# Nanobody mutations at the surface of RsfS

The target was RsfS from Gammaproteobacteria, a silencing factor that keeps bacterial ribosomal subunits apart. Its binding site combined strands, helices and loops, with exposed aromatic and aliphatic side chains beside acidic ones. All structures and outcomes here were computed, and none was measured.

Target sequence: MTKLLTAAELKDLALASIEELKAQDITVLDVRGKASFTDFMIVASGTSDRHLKAMSNQIHIDAKAAGNPPLSTEGEDTRNWILVDLGDVIVHLMRPEVREMYEIEKLWRIGGNMRTSNHSA

Starting nanobody: QVQLVESGGGLVQAGGSLRLSCAASGFTVIYFNMYWYRQAPGKEREWVAAISFIDGSTEYADSVKGRFTISRDNAKNTVYLQMNSLKPEDTAVYYCYVFFGSSYWGQGTQVTVSA

The predicted pose of the binder on its target:
Amino acid sequence: MTKLLTAAELKDLALASIEELKAQDITVLDVRGKASFTDFMIVASGTSDRHLKAMSNQIHIDAKAAGNPPLSTEGEDTRNWILVDLGDVIVHLMRPEVREMYEIEKLWRIGGNMRTSNHSA
Amino acid sequence: QVQLVESGGGLVQAGGSLRLSCAASGFTVIYFNMYWYRQAPGKEREWVAAISFIDGSTEYADSVKGRFTISRDNAKNTVYLQMNSLKPEDTAVYYCYVFFGSSYWGQGTQVTVSA
């Protein structure tokens, strides 16, 4: 199977798609040599569930037009976290409160001897 | 629909080994942080192990470090907990956990370690 875009080009395409729609707090993680399933991860925030859906749709449109239609989309029913799998690039689109909770949950859940605690946003 | 189903628990003598499995459906495990927790009778649920979506790196509670190993199998969409050198204090119900928009827990699998 021959891809039309390199992983870096696909990453830039996905970035352009969400930047056009004013994605917030964009983080790009280069996981080449670290993960076997993808090369880049993009994490970005949206201001509403409609904003997340719009960005997901824009990625779908632009990636398909470039010959790299998304392999899957997960989480559209959550209204707060959408994952778009482009193969070489994984895009996480989140509401800010979910993104904050995920980082807080990681800290207290990964911190070993921490007991359950109430983390309010 | 996100679901997590744990299996592999049982009764084992101290010093023995068990491998727990967490079969996932409704999401792809390698794209998310995945966790194991446990809850002994009368105690709070406590974190045991995690595997990061970013690079597959692993973290462990101090009480299990060096004895337990979390791993995942992309093809089977499954997370594992290999438990070696088991101690009576490891006796608990073990839960698989993911956060993806909401918190999702498996039903748990009982591990009992006899002296």

Numbering runs sequentially along each chain, without an antibody scheme. Each round mutated the reference, meaning the best binder so far, and was compared with it.

## The aromatic residues of the CDR loops

Round 1 made p.Phe27Asn and p.Tyr35Gln in CDR1. Phe27 had grazed target Glu74, and Tyr35 had no stable partner. The expected effect on affinity was essentially none, and the reference was kept. Asn27 had no steady contact, Gln35 brushed target Met114, and the pose shifted, trading hydrogen bonds for packing elsewhere. Neither original side chain seemed essential.

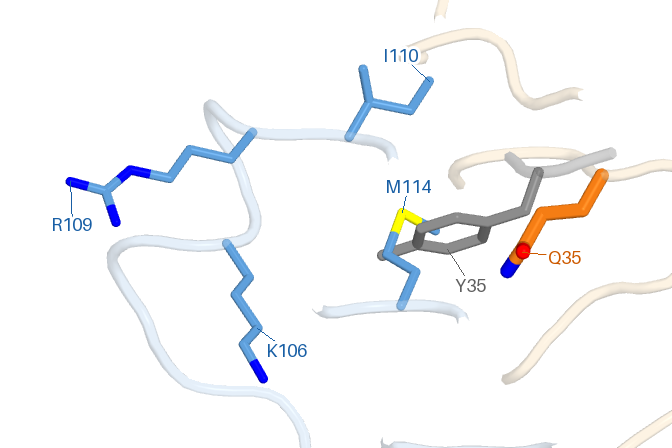
Binder p.Tyr35Gln is shown with target Arg109, Ile110 and Met114, with the old side chain gray, the new one orange and target residues blue. Each close-up shows one of several predicted models, with close polar atoms joined by dashes; only those that persist from model to model count as bonds in the text.

Round 2 paired p.Phe32Leu in CDR1 with p.Phe100Glu in CDR3. Phe32 had rested on target Trp81 and Leu83, and Phe100 on target Glu74, Gly75 and Trp81. The pair is worth a look because it severely impaired predicted binding. No reliable pose emerged. Removing both rings from the tryptophan, while bringing a carboxylate near Glu74, was a plausible cause.

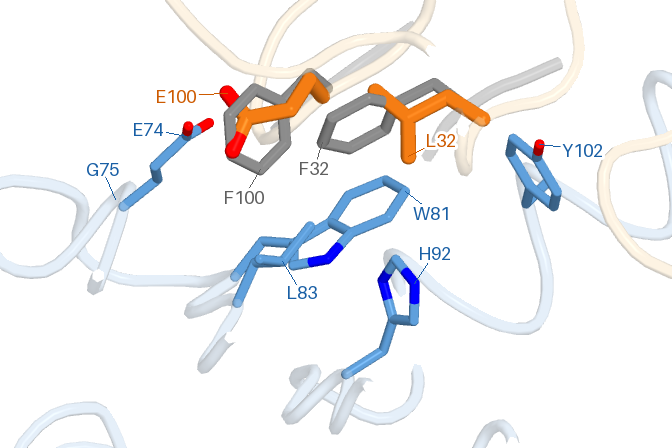
Binder p.Phe100Glu and p.Phe32Leu are shown with target Glu74, Trp81 and Leu83.

Round 3 changed the same phenylalanines through p.Phe32Gly and p.Phe100Tyr, adding p.Phe53Lys in CDR2, where the ring had lain against target Met41, His92 and Tyr102. When these entered the reference, predicted binding declined steeply. The binder could not be placed with confidence. Glycine removes a side chain and lysine brings charge to a largely nonpolar patch, so the milder tyrosine could not be judged separately.

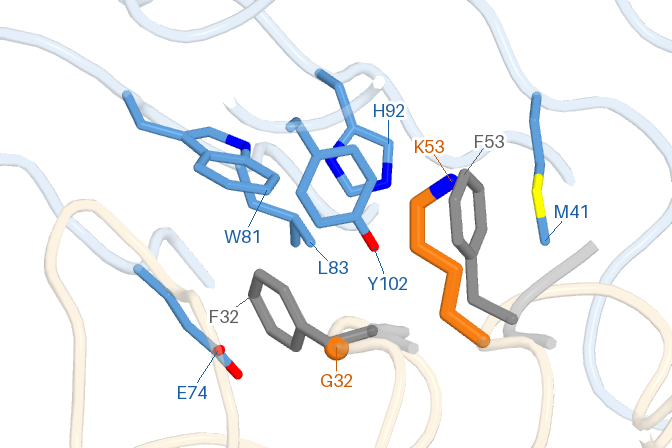
Binder p.Phe53Lys and p.Phe32Gly, laid onto the earlier design's pose, are shown with target Met41, Trp81, Leu83 and Tyr102.

Round 4 combined p.Tyr35Glu, at a position without steady contacts, with p.Phe99Leu and p.Phe100Leu. Phe99 in CDR3 had nestled among target Trp81, Val98, Met101 and Tyr102, with Phe100 also on Trp81. This set tended to worsen predicted binding, and the pose was uncertain. Leucine is hydrophobic but lacks the broad, flat face that probably suited these aromatic neighbors.

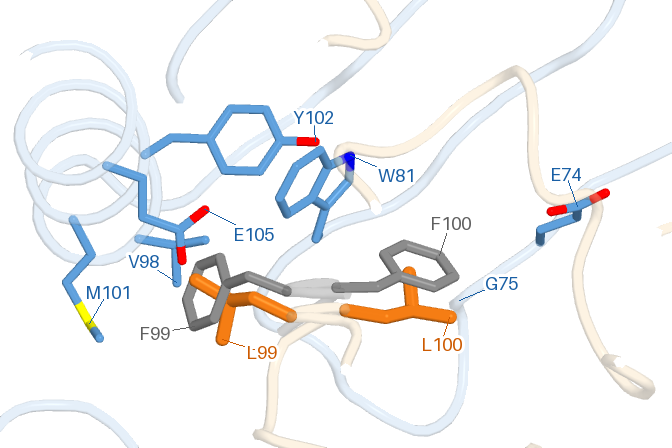
Binder p.Phe99Leu and p.Phe100Leu are shown with target Trp81, Val98, Met101 and Tyr102.

Round 5 introduced p.Tyr31Ile, p.Phe99Tyr and p.Phe100Gly. Tyr31 in CDR1 had covered target Phe37, Leu83, Asp85 and Ile90 and hydrogen-bonded to Asp85, while both phenylalanines had flanked target Trp81. The mutations left the modelled hold much looser, with no dependable pose. Losing a polar ring at 31 and the entire side chain at 100 could have mattered, as could the added hydroxyl at 99.

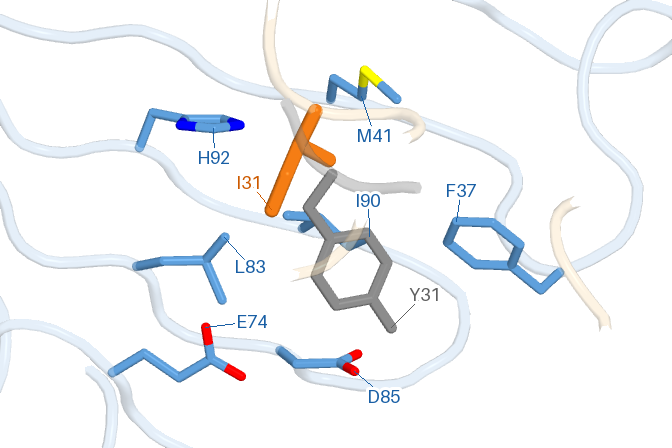
Binder p.Tyr31Ile is shown with target Phe37, Leu83, Asp85 and Ile90.

Round 6 tried p.Tyr31Met and p.Phe100Leu, replacing the rings beside target Asp85 and Trp81, respectively. The predicted effect on affinity was strongly detrimental, and the placement was again unresolved. Methionine cannot reproduce tyrosine's hydrogen bond, so hydrophobic bulk alone may have been insufficient at either position.

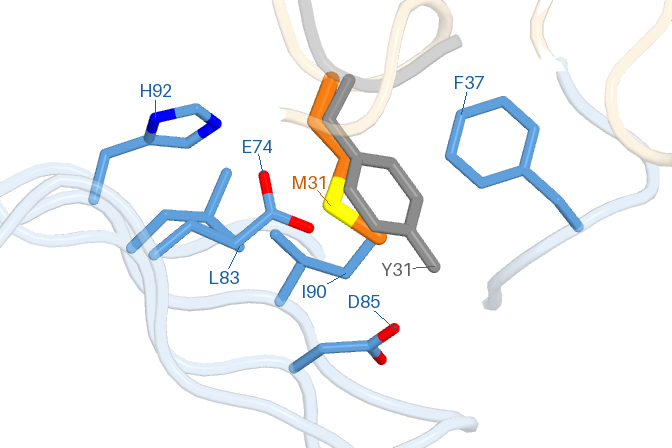
Binder p.Tyr31Met is shown with target Phe37, Leu83, Asp85 and Ile90.

Round 7 made p.Phe32Ile and p.Gly101Glu. Phe32 had contacted target Trp81 and Leu83, and the backbone of Gly101 in CDR3 had hydrogen-bonded to target Asn80. This pair was notable for impairing predicted binding. No trustworthy pose was available to explain it, though branched isoleucine might have fitted poorly, or the loop might have needed glycine's flexibility.

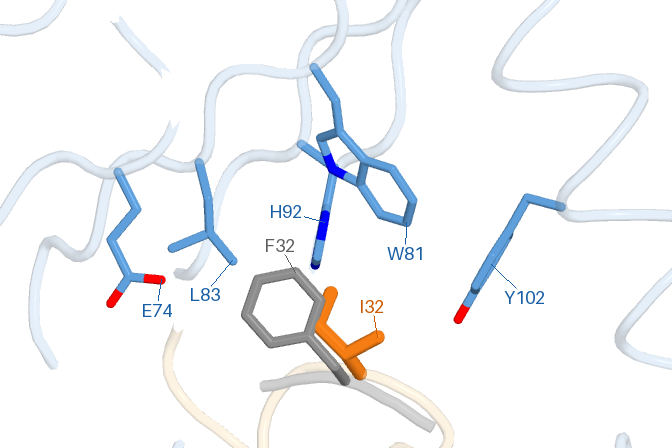
Binder p.Phe32Ile is shown with target Trp81, Leu83 and Tyr102.

## Around target Glu74 and Asp85

Round 8 brought p.Tyr31His together with p.Ser52Gly in CDR2. Tyr31 had bonded to target Asp85 amid nonpolar neighbors, whereas Ser52 had no lasting contact. With these mutations, predicted binding improved, and both were carried into a new reference. In a shifted pose, His31 kept the packing on target Phe37, Leu83, Asp85 and Ile90 but hydrogen-bonded to target Glu74 instead. Gly52 skimmed target Ile110, and binder Phe53 reached target Phe37. A compact polar ring may have suited this mixed surface, although the glycine could have contributed.

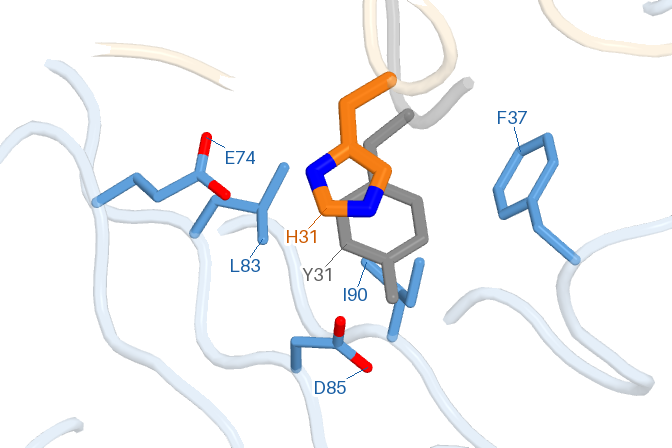
Binder p.Tyr31His is shown with target Phe37, Glu74, Leu83 and Asp85.

Round 9 tested p.Tyr35Val and p.Phe100Met. In the new reference, Tyr35 had leaned on target Met114, and Phe100 on target Glu74, Gly75 and Trp81. The combination tended to weaken modelled binding and was dropped. Val35 lost its partner, and Met100 only grazed target Gly75, Thr78 and Trp81. A flexible chain apparently made a poor substitute for the ring.

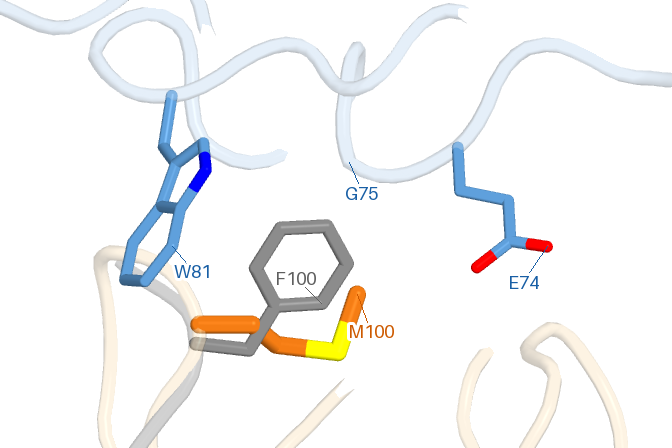
Binder p.Phe100Met is shown with target Glu74, Gly75 and Trp81.

Round 10 combined p.Thr28Tyr and p.Phe32His in CDR1 with p.Asp55Glu in CDR2. Thr28 had hydrogen-bonded to target Glu74, Phe32 had lain on target Trp81 and Leu83, and Asp55 had just reached target Lys34. These left the predicted hold much tighter, and all three joined the reference.

The pose moved. Tyr28 kept the backbone bond to target Glu74 and packed against it and target Ser72. His32 exchanged nonpolar packing for a hydrogen bond to Glu74, and Glu55 bonded backbone to backbone with target Lys34. Elsewhere, binder His31 bonded to target Asp85, binder Asn33 bonded to target Tyr102, and binder Phe100 reached target Leu83. Better pairing with the target's acids probably helped, but no mutation was isolated.

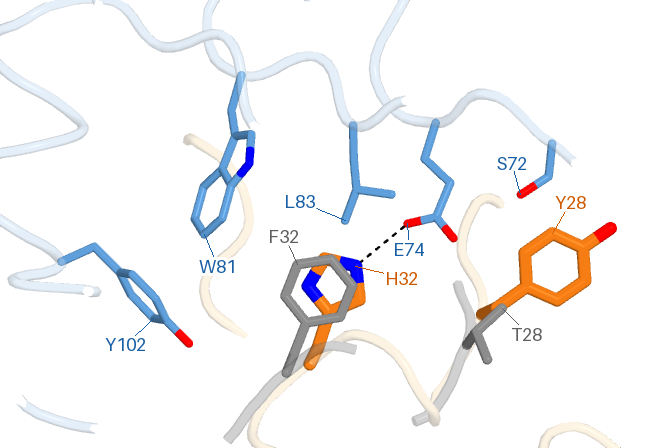
Binder p.Phe32His and p.Thr28Tyr are shown with target Ser72, Glu74, Trp81 and Leu83.

## The target's helical face and Phe37 loop

Round 11 made p.Tyr35Asp and p.Phe99Val. Tyr35 had by then rested on target His119, and Phe99 among target Trp81, Val98, Met101 and Tyr102. The computed effect on affinity was heavily detrimental. Asp35 had no stable contact, and Val99 retained only Tyr102, suggesting that valine was too small for the pocket.

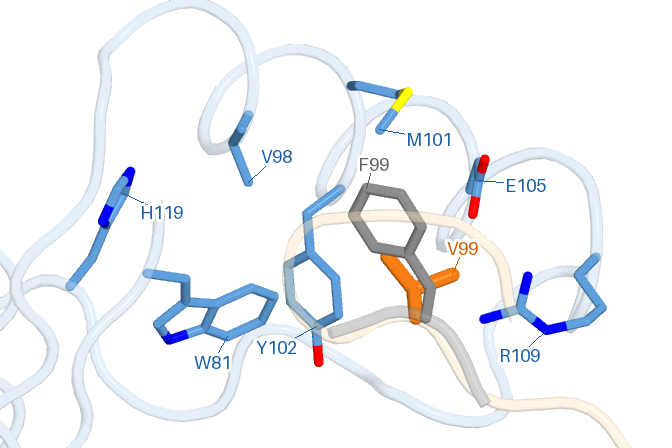
Binder p.Phe99Val is shown with target Trp81, Val98, Met101 and Tyr102.

Round 12 introduced p.His31Phe, p.Phe99Leu and p.Gly101Ser. His31 had bonded to target Glu74 and Asp85, Phe99 had filled the pocket by target Trp81, and Gly101 had bonded to target Asn80. The set deserves attention because it greatly impaired predicted binding. No convincing pose remained. Phenylalanine cannot donate hydrogen bonds to the acids, though either CDR3 mutation could also have been responsible.

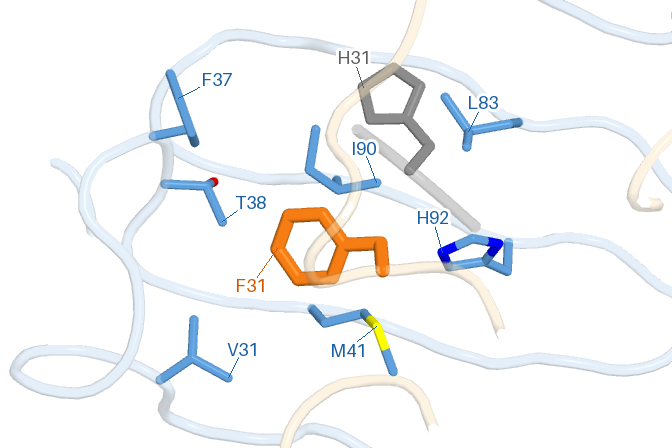
Binder p.His31Phe is shown with target Phe37, Met41, Leu83 and Ile90.

Round 13 placed p.Ile54Phe and p.Ser57Gly in CDR2. Ile54 had sat against target Lys34 and Trp108, while Ser57 had no steady partner. Once these were introduced, predicted binding fell sharply. Phe54 lay on target Phe37 and Ile90, and Gly57 brushed target Met114. Binder Ile30, His31 and Phe53 all lost Phe37, so the new ring may have displaced them, a cost that new bonds from binder Glu55 to target Ser36 did not offset.

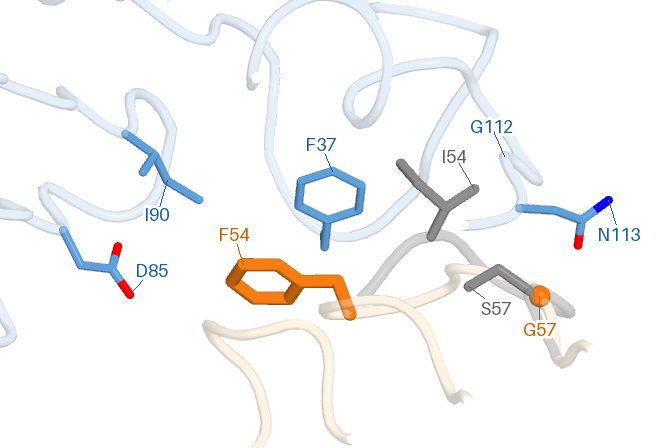
Binder p.Ile54Phe and p.Ser57Gly are shown with target Phe37, Asp85 and Ile90, with the old binder laid onto the new pose.

Round 14 combined p.Ile54Arg with the CDR3 mutations p.Tyr97Asn and p.Phe99Trp. Ile54 had touched target Lys34 and Trp108, Tyr97 had packed and hydrogen-bonded against target His119, and Phe99 had occupied its pocket. Together they tended to worsen predicted binding greatly. Arg54 merely skimmed target Lys34 and Phe37, Asn97 lost contact, and Trp99 kept the pocket's other partners but lost Val98. Charge repulsion near Lys34, a shortened reach at 97 and an oversized ring were all possible causes.

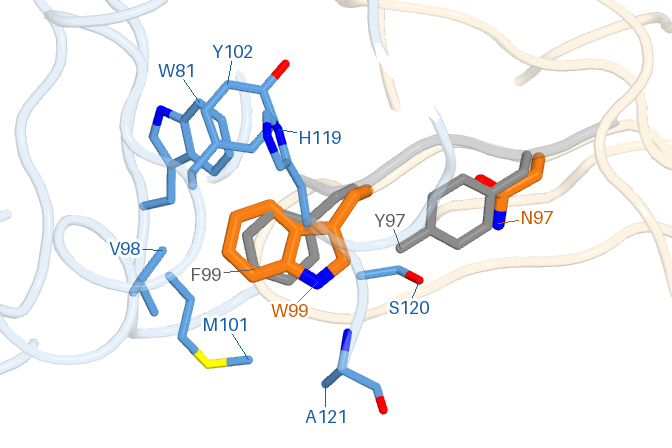
Binder p.Phe99Trp and p.Tyr97Asn are shown with target Trp81, Val98, Tyr102 and His119.

Round 15 tried p.Ile30Met and p.His32Tyr in CDR1 with p.Gly56Ser in CDR2. Ile30 had packed against target Phe37, His32 had bonded to target Glu74, and Gly56 had no regular contact. They left the modelled hold about as it was, and the reference stood. Met30 kept Phe37, and Ser56 stayed unengaged. Tyr32 preserved the bond and added packing on target Glu74, Trp81 and Leu83, but the pose shifted and binder Tyr28 and Phe100 lost their packing on Glu74. Gains and losses may have cancelled.

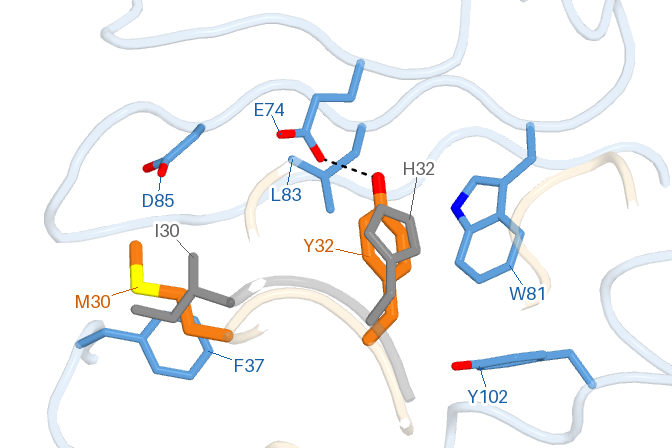
Binder p.His32Tyr and p.Ile30Met are shown with target Phe37, Glu74, Trp81 and Leu83.

Round 16 made p.Phe53Asp and p.Thr58His in CDR2. Phe53 had been surrounded by target Phe37, Met41, Leu107 and Trp108, and Thr58 had no stable partner. The expected effect on affinity was detrimental. Asp53 only grazed Phe37 and Met41, and His58 found no partner. As the pose changed, binder Asn33 and Phe99 lost target Tyr102. A short, charged side chain probably could not anchor this hydrophobic patch.

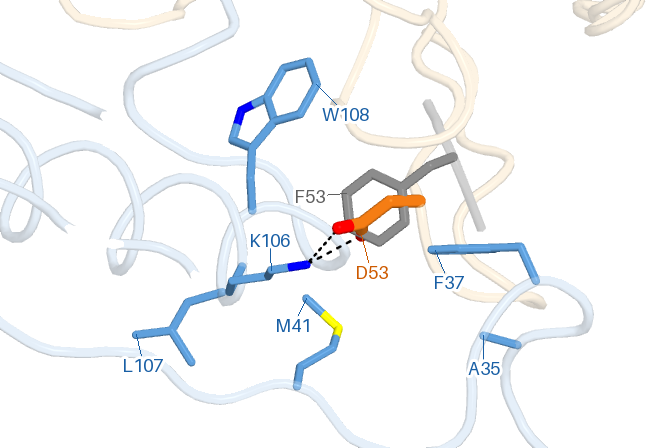
Binder p.Phe53Asp is shown with target Phe37, Met41, Leu107 and Trp108.

Round 17 introduced p.Tyr28Lys, p.Ile30Arg and the reversion p.Gly52Ser. Tyr28 had packed on target Ser72 and Glu74, Ile30 on target Phe37, and Gly52 had no steady contact. The set was instructive because it impaired predicted binding. Arg30 kept Phe37 and formed a salt bridge with target Asp85, while Ser52 met target Ile110. However, Lys28 kept only the backbone bond to Glu74, and binder Phe53 lost Phe37 in the altered pose. Lost packing seemed to outweigh the charge pairing.

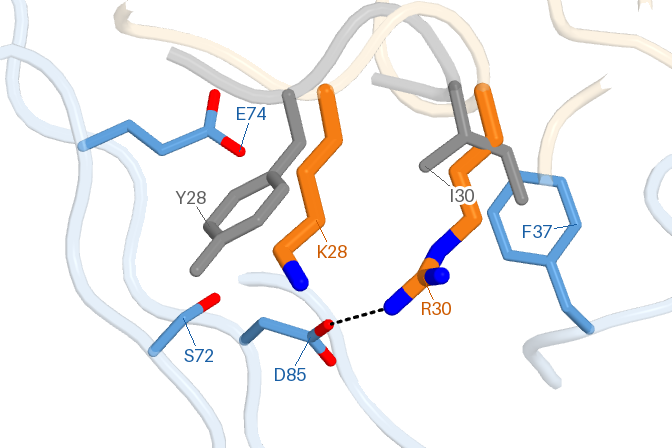
Binder p.Tyr28Lys and p.Ile30Arg are shown with target Phe37, Ser72, Glu74 and Asp85.

Round 18 combined p.Phe53Trp, p.Thr58Gly and p.Phe100Leu. Phe53 had filled its hydrophobic patch, Thr58 had been unengaged, and Phe100 had covered target Glu74, Gly75, Trp81 and Leu83. With these in the reference, predicted binding declined steeply. Trp53 kept target Phe37 and Met41 and bonded to target Tyr102, but lost target Leu107 and Trp108. Gly58 had no partner, Leu100 only brushed target Asn80 and Trp81, and binder Gly101 lost its bond to Asn80. The shifted pose suggested too much bulk at 53 and too little surface at 100.

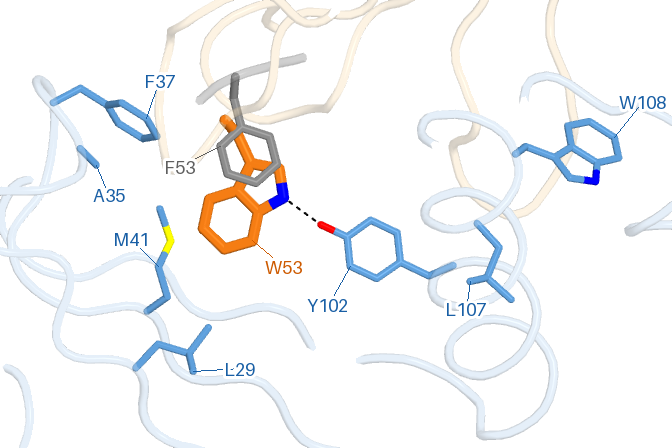
Binder p.Phe53Trp is shown with target Phe37, Met41, Tyr102 and Trp108.

## What the predictions favored

The best design came from round 10 and carried p.Thr28Tyr, p.Tyr31His, p.Phe32His, p.Ser52Gly and p.Asp55Glu. It had a confidently modelled interface and was predicted to bind far better than the starting nanobody.

Final nanobody: QVQLVESGGGLVQAGGSLRLSCAASGFYVIHHNMYWYRQAPGKEREWVAAIGFIEGSTEYADSVKGRFTISRDNAKNTVYLQMNSLKPEDTAVYYCYVFFGSSYWGQGTQVTVSA

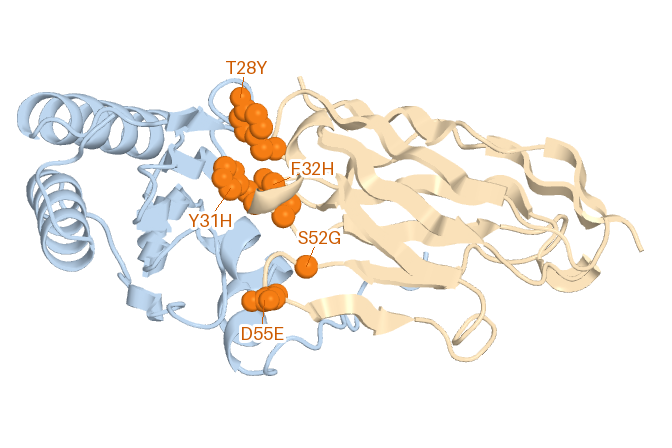
The whole final complex is shown with the target pale blue, the binder pale orange and side chains that differ from the start as orange spheres.

Every round changed several residues, so these preferences remain inferences. The predictions favored phenylalanine at binder positions 53, 99 and 100, facing the target's Phe37–Trp108 patch, its Val98–Tyr102 pocket and its Trp81 surface, respectively. Every variant that replaced one of them fared worse, even with another aromatic residue.

Near target Glu74 and Asp85, they favored rings that donate hydrogen bonds: histidine at binder position 31, and histidine or tyrosine at 32. Binder Tyr28 added packing there, and isoleucine or methionine at 30 suited target Phe37. Binder Ile54 against target Trp108, Tyr97 against target His119, and the backbone bonds from binder Glu55 and Gly101 to target Lys34 and Asn80 supported the interface.

The predictions argued against aliphatic side chains at binder positions 31, 32, 99 and 100, charge at 53, extra bulk at 54 and substitution of Gly101. They also discouraged giving up established packing for a new salt bridge or hydrogen bond.